Student: The target is FliS, a bacterial flagellar export chaperone. The sequence, possibly one domain of it, is: MKVAPNFSTYRVMDAACSTPQLVLMLCDGAIRYTREAADHMHHNRWTEKGQAIESAIECIGELRKTLNLSESSEIVRQLDNTYSFLSTKLTIGNAKRDISQLHQVADALAQIRTGWAELFERLKAQGALPTAEFAALAR
The binder is a nanobody, a single antibody domain that binds through three loops, CDR1 to CDR3. Its starting sequence is: EVQLVESGGGLVQAGGSLGLSCSASGLTLGLYFVGWYRQAPGKQREFVARINIPDETKYADTVKGRFTISRDNAKNTVYLQMNSLKPEDTAVYYCSSQPFFRPPYWGQGTLVTVSS

Predicted starting complex, target first:
């Protein structure tokens, strides 16, 4: 029985169907916009806060689109669920003006970004990251 | 720095109940997978229960119906309620949280002893 997911050993082609650079860029955008929204909320810049939240949610939506959901991988399913939940937490945090919740989401996104970056580096070091092959398998 | 701290271990009679807690600093447990694992003397560490995002739970067959994992996001704490305990449940219980594609964080463990 698989007692828990071991996310540290999964291959890129099992988890994503877009270039590593795109995935990391989208993570960086989601993190940046979430932190900007928290800053705007702290300074009562409500229009700018709303725009930043929308941009963060859009980046998360694009991250979900990078996932190869045609694979039956548990890690892909769990990552998609996590992205969806973080987007929901942004919507709730924005509505409740909860700065702490926005920072918690940004920190979770940063952990995910670090995980992707470390996975890509491990696969690159092993010679197992054929970027053109992933692009051919993506929707 | 991420730290996970288990508590609630101790000695309990067979058939009894015990609740374990896992508290965290440096992580918001409501946004991560959190699991319980156990290691009996001379055996490999084995999965007990996991709570996924947002609230999906999974259990090892050996504990289904007896153990319940739950989460209190306000306290940043995950619980393992263990009922109908058996001597074979004796082990060090570990809390774990694993970020995607990274090694897991582990607590120090808490000893549960079930006497016959």
């Amino acid at each position: 029985m698989k007692v828990a997911p071991n996310f540290s050993t999964y291959r890129v082609m099992d988890a994503a169907c877009s270039t590593p650079q795109l995935v990391l860029m989208l993570c960086d955008g989601a993190i940046r916009y979430t932190r900007e929204a928290a800053d705007h909320m702290h300074h009562n810049r409500w229009t700018e806060k709303g725009q930043a939240i929308e941009s963060a949610i859009e980046c998360i939506g694009e991250l979900r689109k990078t996932l190869n959901l045609s694979e039956s991988s548990e890690i892909v399913r769990q990552l998609d669920n996590t992205y969806s939940f973080l987007s929901t937490k942004l919507t709730i945090g924005n509505a409740k003006r909860d700065i702490s919740q926005l920072h918690q989401v940004a920190d979770a996104l940063a952990q995910i970004r670090t995980g992707w970056a470390e996975l890509f580096e491990r696969l690159k070091a092993q010679g197992a990251l054929p970027t053109a092959e992933f692009a051919a398998l993506a929707r | 720095e991420v730290q996970l701290v288990e508590s609630g271990g101790g000695l309990v009679q067979a058939g009894g109940s015990l609740g374990l807690s896992c508290s965290a600093s440096g992580l918001t447990l409501g946004l991560y997978f959190v699991g319980w694992y156990r290691q009996a003397p001379g055996k490999q560490r084995e999965f007990v229960a996991r709570i996924n995002i947002p609230d999906e739970t999974k259990y090892a067959d050996t504990v289904k119906g007896r153990f319940t994992i739950s989460r209190d996001n306000a306290k940043n704490t995950v619980y393992l309620q263990m009922n109908s305990l058996k001597p074979e449940d004796t082990a060090v219980y570990y809390c774990s949280s694993q970020p995607f594609f990274r090694p897991p964080y582990w607590g120090q463990g808490t000893l549960v002893t079930v006497s016959s």
Where on the target does it sit?

Tutor: On a helical face of FliS, made of target residues between E74 and F85 and between Q104 and R122. The site mixes greasy residues such as I75, L79, F85 and I112 with polar and charged ones such as Q78, E74 and E118. In the starting model, CDR3 supplies F100, F101 and R102, while CDR1 and CDR2 cover the flanks. Residues are numbered sequentially along each chain. The structures and binding outcomes here are all computed by a model, not measured.

Student: Statement: G30→S with P54→F would impair recognition of the target. True? In CDR1, G30 only grazes the target's F85; in CDR2, P54 packs against that same F85.

Tutor: True, recognition is predicted to be strongly impaired. The model finds no trustworthy pose, so there are no new contacts to read. A bulky aromatic in place of compact proline may crowd F85, but the pair doesn't show which mutation does the harm.

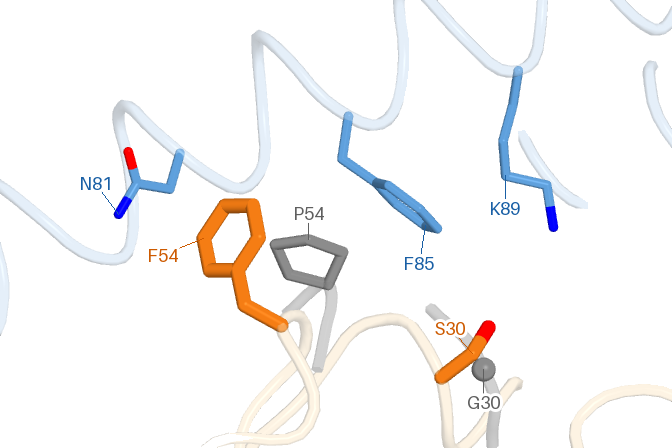
Close-up of G30→S and P54→F near the target's N81, F85 and K89, with old side chains gray, new ones orange and target residues blue. Only one of the repeated predictions is pictured each time, with dashes for its possible hydrogen bonds; the text follows the consensus of the predictions, so the two can differ.

Student: True or false: P54→H alone makes the binder a weaker binder of the target? P54 is the CDR2 residue resting on the target's F85.

Tutor: True, it is predicted to become much weaker. Again the placement can't be trusted. With only one mutation, the loss belongs to position 54. Histidine is larger and more polar than proline, which may suit the greasy F85 poorly.

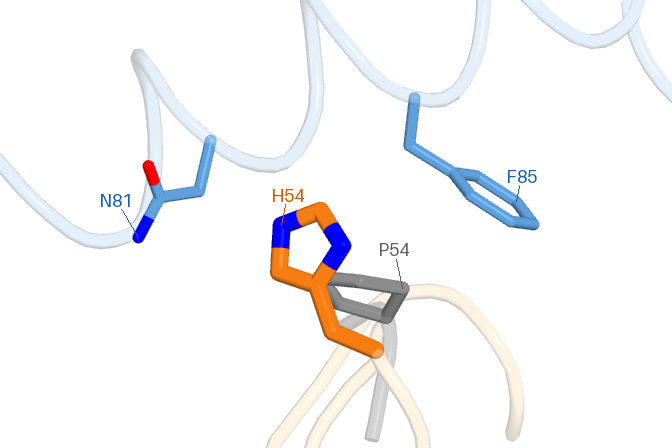
Close-up of P54→H near the target's N81 and F85.

Student: Can you please tell me, is the variant with G30→I, I53→H and Q98→L better, worse, or the same as the best design so far? I53, in CDR2, packs on the target's T82 and F85. G30 grazes F85, and Q98 in CDR3 has no steady contact.

Tutor: Much worse, by the model's estimate. H53 keeps F85 but loses T82, and neither I30 nor L98 finds a steady partner. The pose shifts: Y32 gains a hydrogen bond to the target's Q111 and R50 a salt bridge to its E74, but L31 lets go of L86 and Q104, and P54 of F85. Swapping greasy isoleucine for more polar histidine may contribute, though three mutations arrive together.

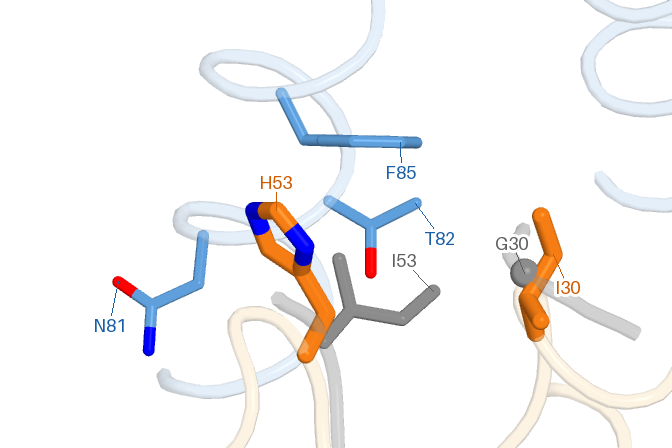
Close-up of G30→I and I53→H near the target's N81, T82 and F85.

Student: Does combining D55→G, E56→N and F100→W make the binder–target association less stable? D55 has no steady contact. E56, in CDR2, forms a salt bridge with the target's R77 and a hydrogen bond to Q78, but sits close to E74, which is also negative. F100, in CDR3, packs on I75, Q78, L79 and T82.

Tutor: No, it is predicted to become more stable, so all three mutations are carried forward. N56 now hydrogen-bonds to the target's N81, and W100 keeps F100's contacts while adding F7 and I112. L31 trades F85, L86 and Q104 for D107 and Q111, and Y32 gains a hydrogen bond to Q111. Relief from the like charges of E56 and E74 may help, but no single mutation can claim the gain.

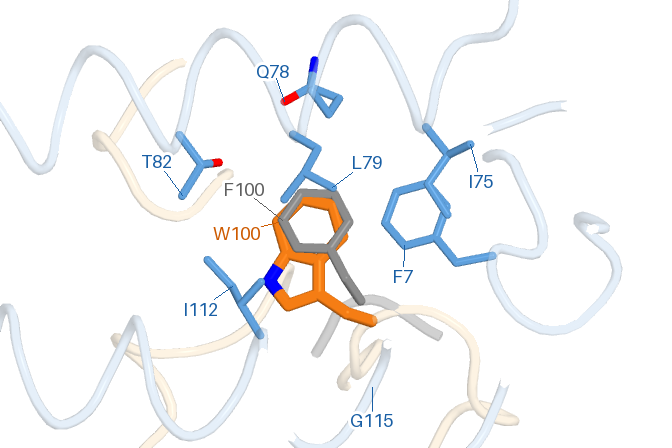
Close-up of F100→W among the target's F7, I75, Q78, L79, T82, I112 and G115.

Student: Statement: P99→G would impair recognition of the target. True? P99, in CDR3, just grazes the target's F7.

Tutor: Not true; recognition is predicted to improve, and G99 joins the best design so far. The contacts don't explain it: G99 grazes F7 just as P99 did, and Y32 even loses its packing on Q111, though not its hydrogen bond. Glycine is more flexible than proline, so the loop may settle more easily, but that is a guess.

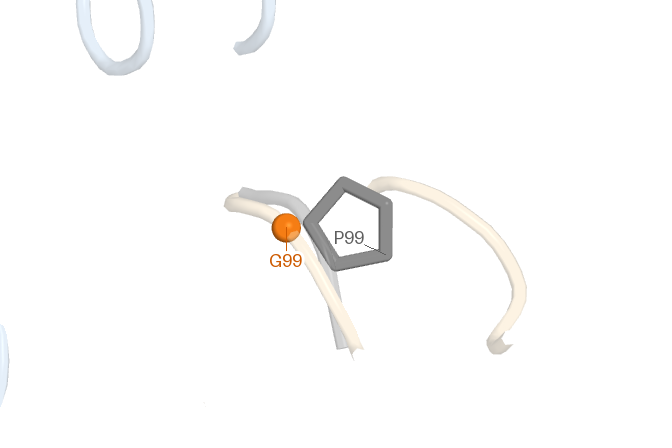
Close-up of P99→G, with no target residue close enough to be drawn.

Student: True or false: P54→F with W100→F makes the binder a weaker binder of the target? P54 packs on the target's F85, and W100 on I75, Q78, L79, T82 and I112.

Tutor: True, much weaker in the prediction, with no reliable pose. Position 54 is a reasonable suspect, since P54→H failed alone, but this variant can't say whether W100→F also hurts.

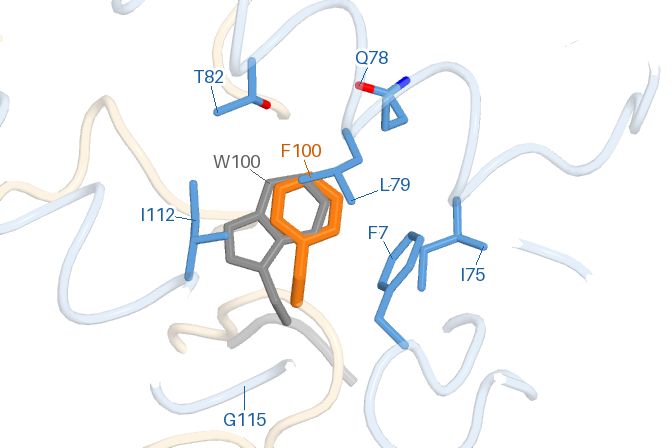
Close-up of W100→F among the target's F7, I75, Q78, L79, T82, I112 and G115.

Student: Can you please tell me, is the R102→Y variant better, worse, or the same as the best design so far? R102, in CDR3, packs on the target's E118 and forms a salt bridge with it.

Tutor: Much worse, the model predicts. Y102 still packs on E118, but the salt bridge is gone. As this is the only mutation, the likely reason is the lost positive charge facing a negative residue.

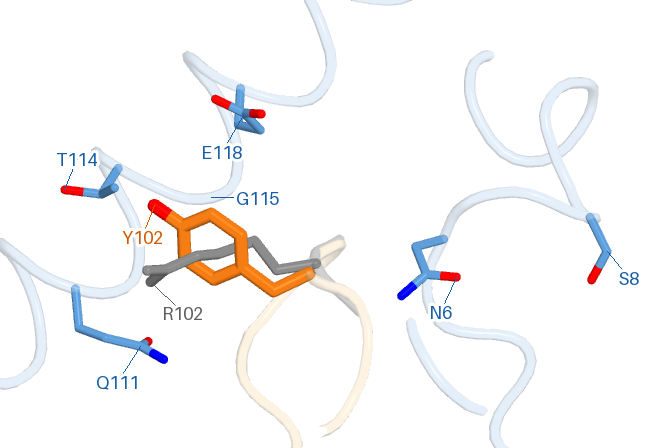
Close-up of R102→Y near the target's N6, S8, Q111, T114, G115 and E118.

Student: Does N56→D with P103→R make the association less stable? N56 hydrogen-bonds to the target's N81, and P103, in CDR3, packs on S8.

Tutor: Yes, it is predicted to be less stable, though the drop is not among the large ones. Both contacts survive, so they don't explain the loss. Returning a negative charge to position 56, in the neighborhood of the target's E74, may be unfavorable, but P103→R could equally be responsible.

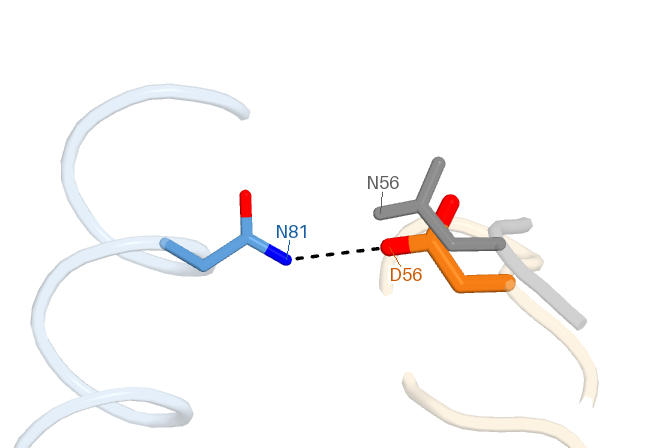
Close-up of N56→D near the target's N81.

Student: Statement: L31→K, F33→H and W100→V together would impair recognition of the target. True? L31 packs on the target's D107, A108 and Q111, F33 on F7 and Q78, and W100 on I75, Q78, L79, T82 and I112.

Tutor: True, and the predicted impairment is large. No dependable pose emerges. Three greasy side chains become charged, more polar or smaller, which probably costs packing, but the shares can't be divided.

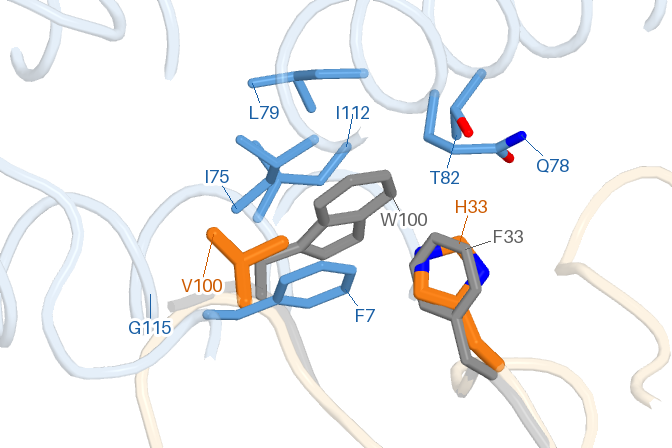
Close-up of F33→H and W100→V, laid onto the earlier design's pose, near the target's F7, I75, Q78, L79, T82, I112 and G115.

Student: True or false: F33→G, I53→F and F101→M make the binder a weaker binder of the target? F33 packs on the target's F7 and Q78, and I53 on T82. F101, in CDR3, packs on Y10, A15, I75, L79, G115, W116 and L119, and its backbone hydrogen-bonds to R122.

Tutor: True, it is expected to be much weaker, and the model can't place it convincingly. F101 has the widest set of contacts here, so losing its aromatic ring may matter, but the other two mutations blur the picture.

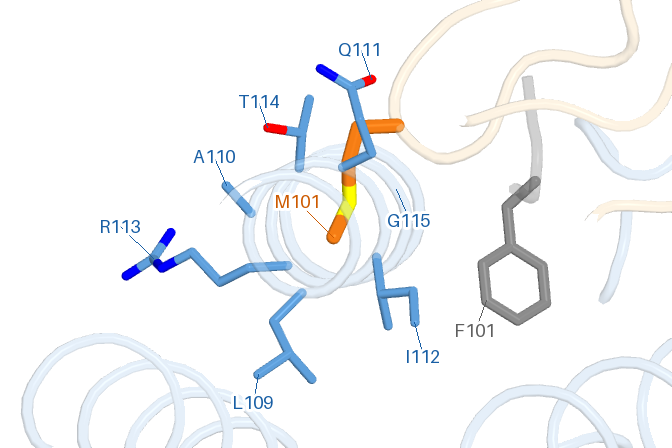
Close-up of F101→M, laid onto the earlier design's pose, near target residues L109 to G115.

Student: Can you please tell me, is the variant with G30→S and W100→F better, worse, or the same as the best design so far? G30 now has no steady contact, and W100 packs on the target's I75, Q78, L79, T82 and I112.

Tutor: Better, according to the prediction, so S30 and F100 are carried forward. F100 keeps all five of the tryptophan's contacts, S30 touches nothing steadily, and R102 gains packing on the target's T114 and G115. The smaller ring may fit just as well while R102 settles closer, but the two mutations aren't separated.

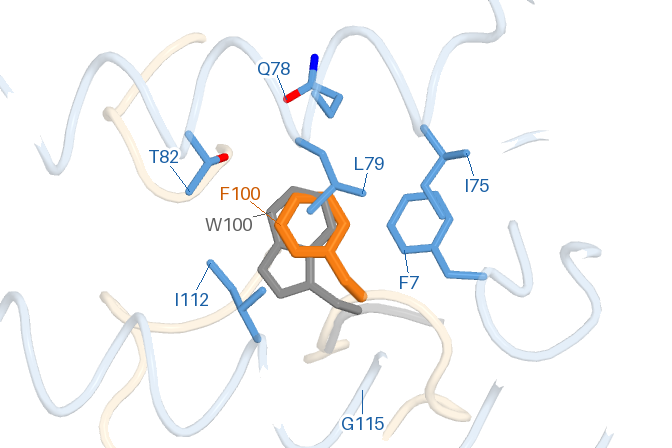
Close-up of W100→F among the target's F7, I75, Q78, L79, T82, I112 and G115.

Student: Does F101→E make the association less stable? F101 packs on the target's I75, L79, G115, W116 and L119, with its backbone hydrogen-bonded to R122.

Tutor: Yes, far less stable in the prediction, with no credible pose. This one is isolated: a negative charge replaces a greasy ring beside largely greasy residues, a likely mismatch.

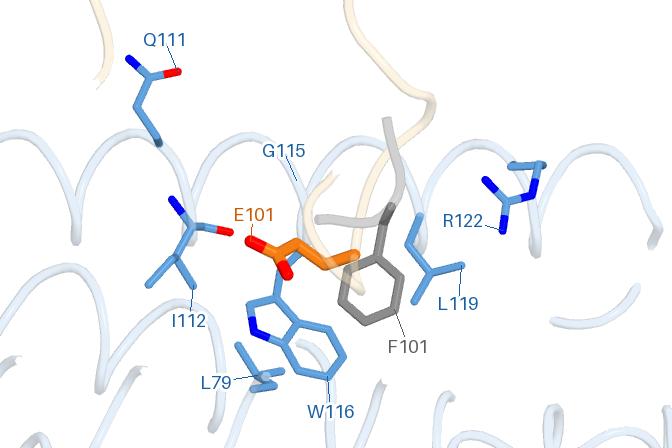
Close-up of F101→E near the target's L79, Q111, I112, G115, W116, L119 and R122.

Student: Statement: P54→F with F101→W would impair recognition of the target. True? P54 packs on the target's F85, and F101 has the same contacts as before.

Tutor: True, recognition is predicted to be badly impaired, and the pose is unreliable. Both new side chains are bulkier, so crowding is possible. Whether tryptophan alone would be tolerated at 101 stays open.

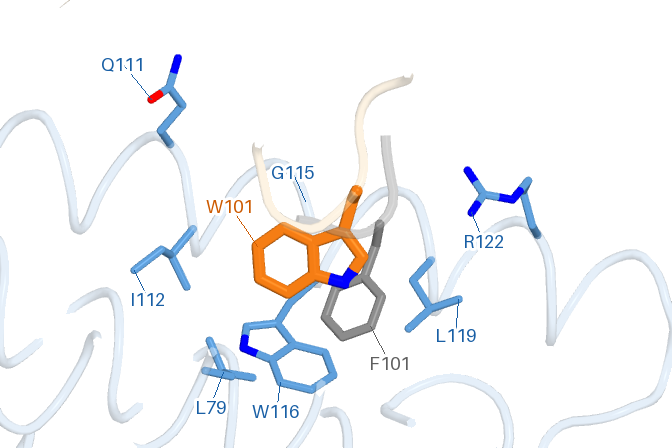
Close-up of F101→W near the target's L79, Q111, I112, G115, W116, L119 and R122.

Student: True or false: F33→T makes the binder a weaker binder of the target? F33, in CDR1, now packs only on the target's Q78.

Tutor: False; its predicted binding barely shifts, and F33 stays in the best design so far. T33 just brushes Q78. The pose moves, I53 gains F85, and N52 loses its hydrogen bond to Q78. Those changes may roughly cancel.

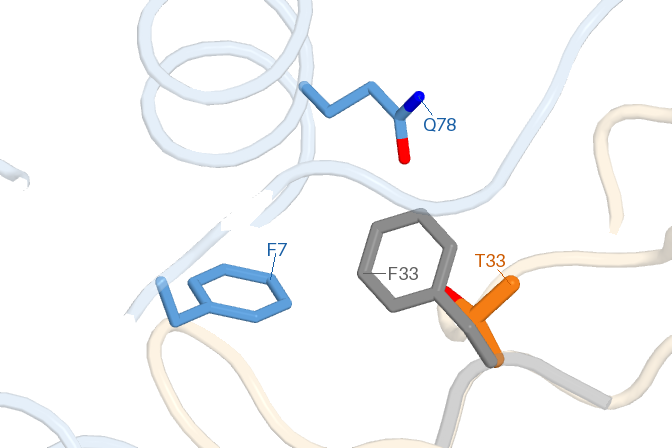
Close-up of F33→T near the target's F7 and Q78.

Student: Can you please tell me, is the variant with N52→P and F100→M better, worse, or the same as the best design so far? N52, in CDR2, hydrogen-bonds to the target's Q78; F100 packs on I75, Q78, L79, T82 and I112.

Tutor: Much worse, as modelled, with no pose to rely on. Proline's side chain can't hydrogen-bond, and methionine has no aromatic ring. Either loss might matter.

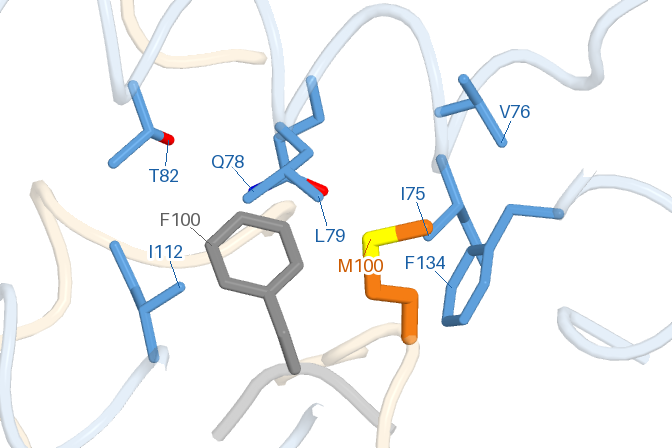
Close-up of F100→M near the target's I75, V76, Q78, L79, T82, I112 and F134.

Student: Does combining P54→F, N56→Q and Q98→V make the association less stable? P54 packs on the target's F85, N56 hydrogen-bonds to N81, and Q98 has no steady contact.

Tutor: Yes, much less stable by prediction, and the complex can't be placed with confidence. Bulk at position 54 is again a plausible cause, but the effects of Q56 and V98 remain unknown.

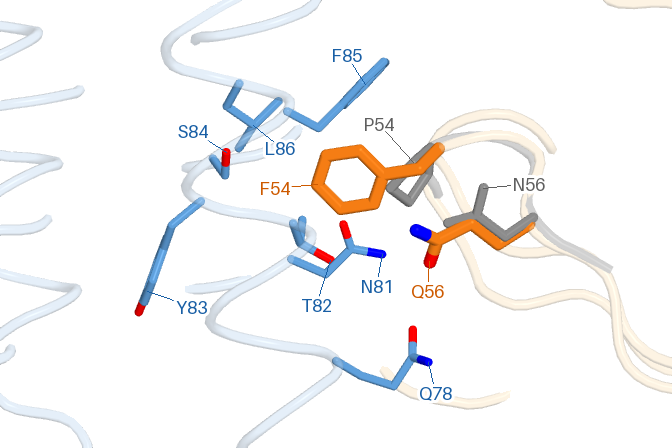
Close-up of P54→F and N56→Q, laid onto the earlier design's pose, near target residues Q78 and N81 to L86.

Student: Statement: L31→G, Q98→N and F100→Y together would impair recognition of the target. True? L31 packs on the target's D107, A108 and Q111, Q98 has no steady contact, and F100 packs on its usual five residues.

Tutor: True, with a large predicted loss. Y100 keeps all five contacts and adds hydrogen bonds to T82 and to the backbone of Q78 and L79. But G31 merely skims A108 and Q111, N98 contacts nothing steadily, and the shifted pose loses the hydrogen bonds from N52 to Q78 and N56 to N81. Glycine's missing side chain may be part of the cost.

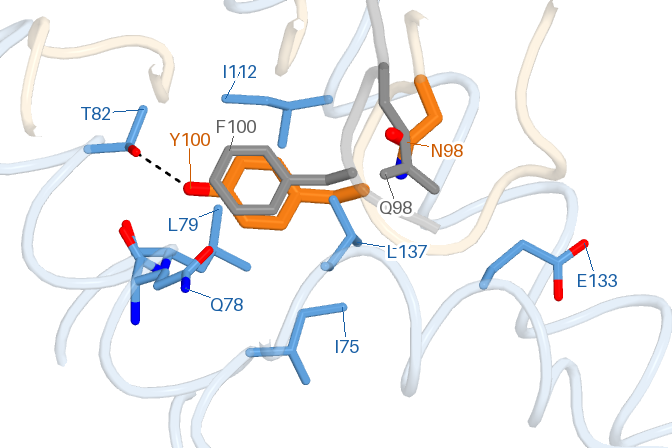
Close-up of Q98→N and F100→Y near the target's I75, Q78, L79, T82, I112, E133 and L137.

Student: So which design ends up best?

Tutor: The one carrying G30→S, D55→G, E56→N and P99→G, with F100 back as at the start. It is predicted to bind far better than the starting design: EVQLVESGGGLVQAGGSLGLSCSASGLTLSLYFVGWYRQAPGKQREFVARINIPGNTKYADTVKGRFTISRDNAKNTVYLQMNSLKPEDTAVYYCSSQGFFRPPYWGQGTLVTVSS

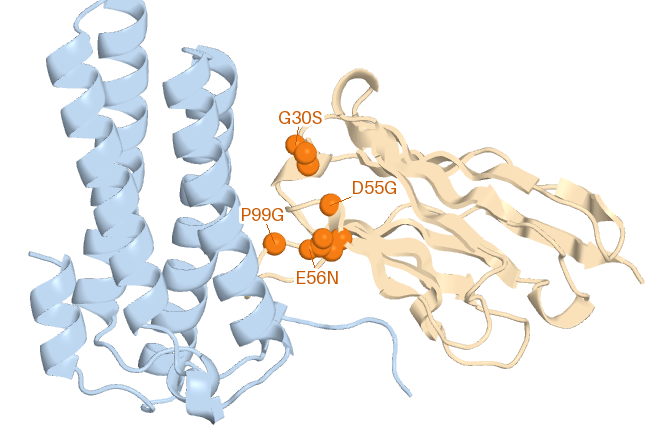
The whole final complex, with the target pale blue, the binder pale orange and the side chains that differ from the start as orange spheres.

Student: What does this target want from a binder?

Tutor: The predictions favor a greasy aromatic core in CDR3. Keep phenylalanine at 101, against the target's I75, L79, W116 and L119; glutamate fails there alone, while methionine and tryptophan fail only in company. At 100, phenylalanine and tryptophan both appear in improved designs; valine, methionine and tyrosine appear only in failed combinations. Keep arginine at 102 to pair with E118.

In CDR2, keep the compact proline at 54 beside F85: histidine fails alone, and phenylalanine fails in every combination tried. Asparagine at 56, bonded to N81, looks preferable to a negative charge near E74, though no variant isolates it. Isoleucine at 53 and leucine at 31 look worth keeping for their greasy contacts, with the same doubt. Position 33 is more forgiving, since threonine does about as well as phenylalanine. Glycine at 99 helps on its own, for reasons the contacts don't show. Above all, avoid bulk or added polarity at 54, negative charge at 101, and losing the positive charge at 102.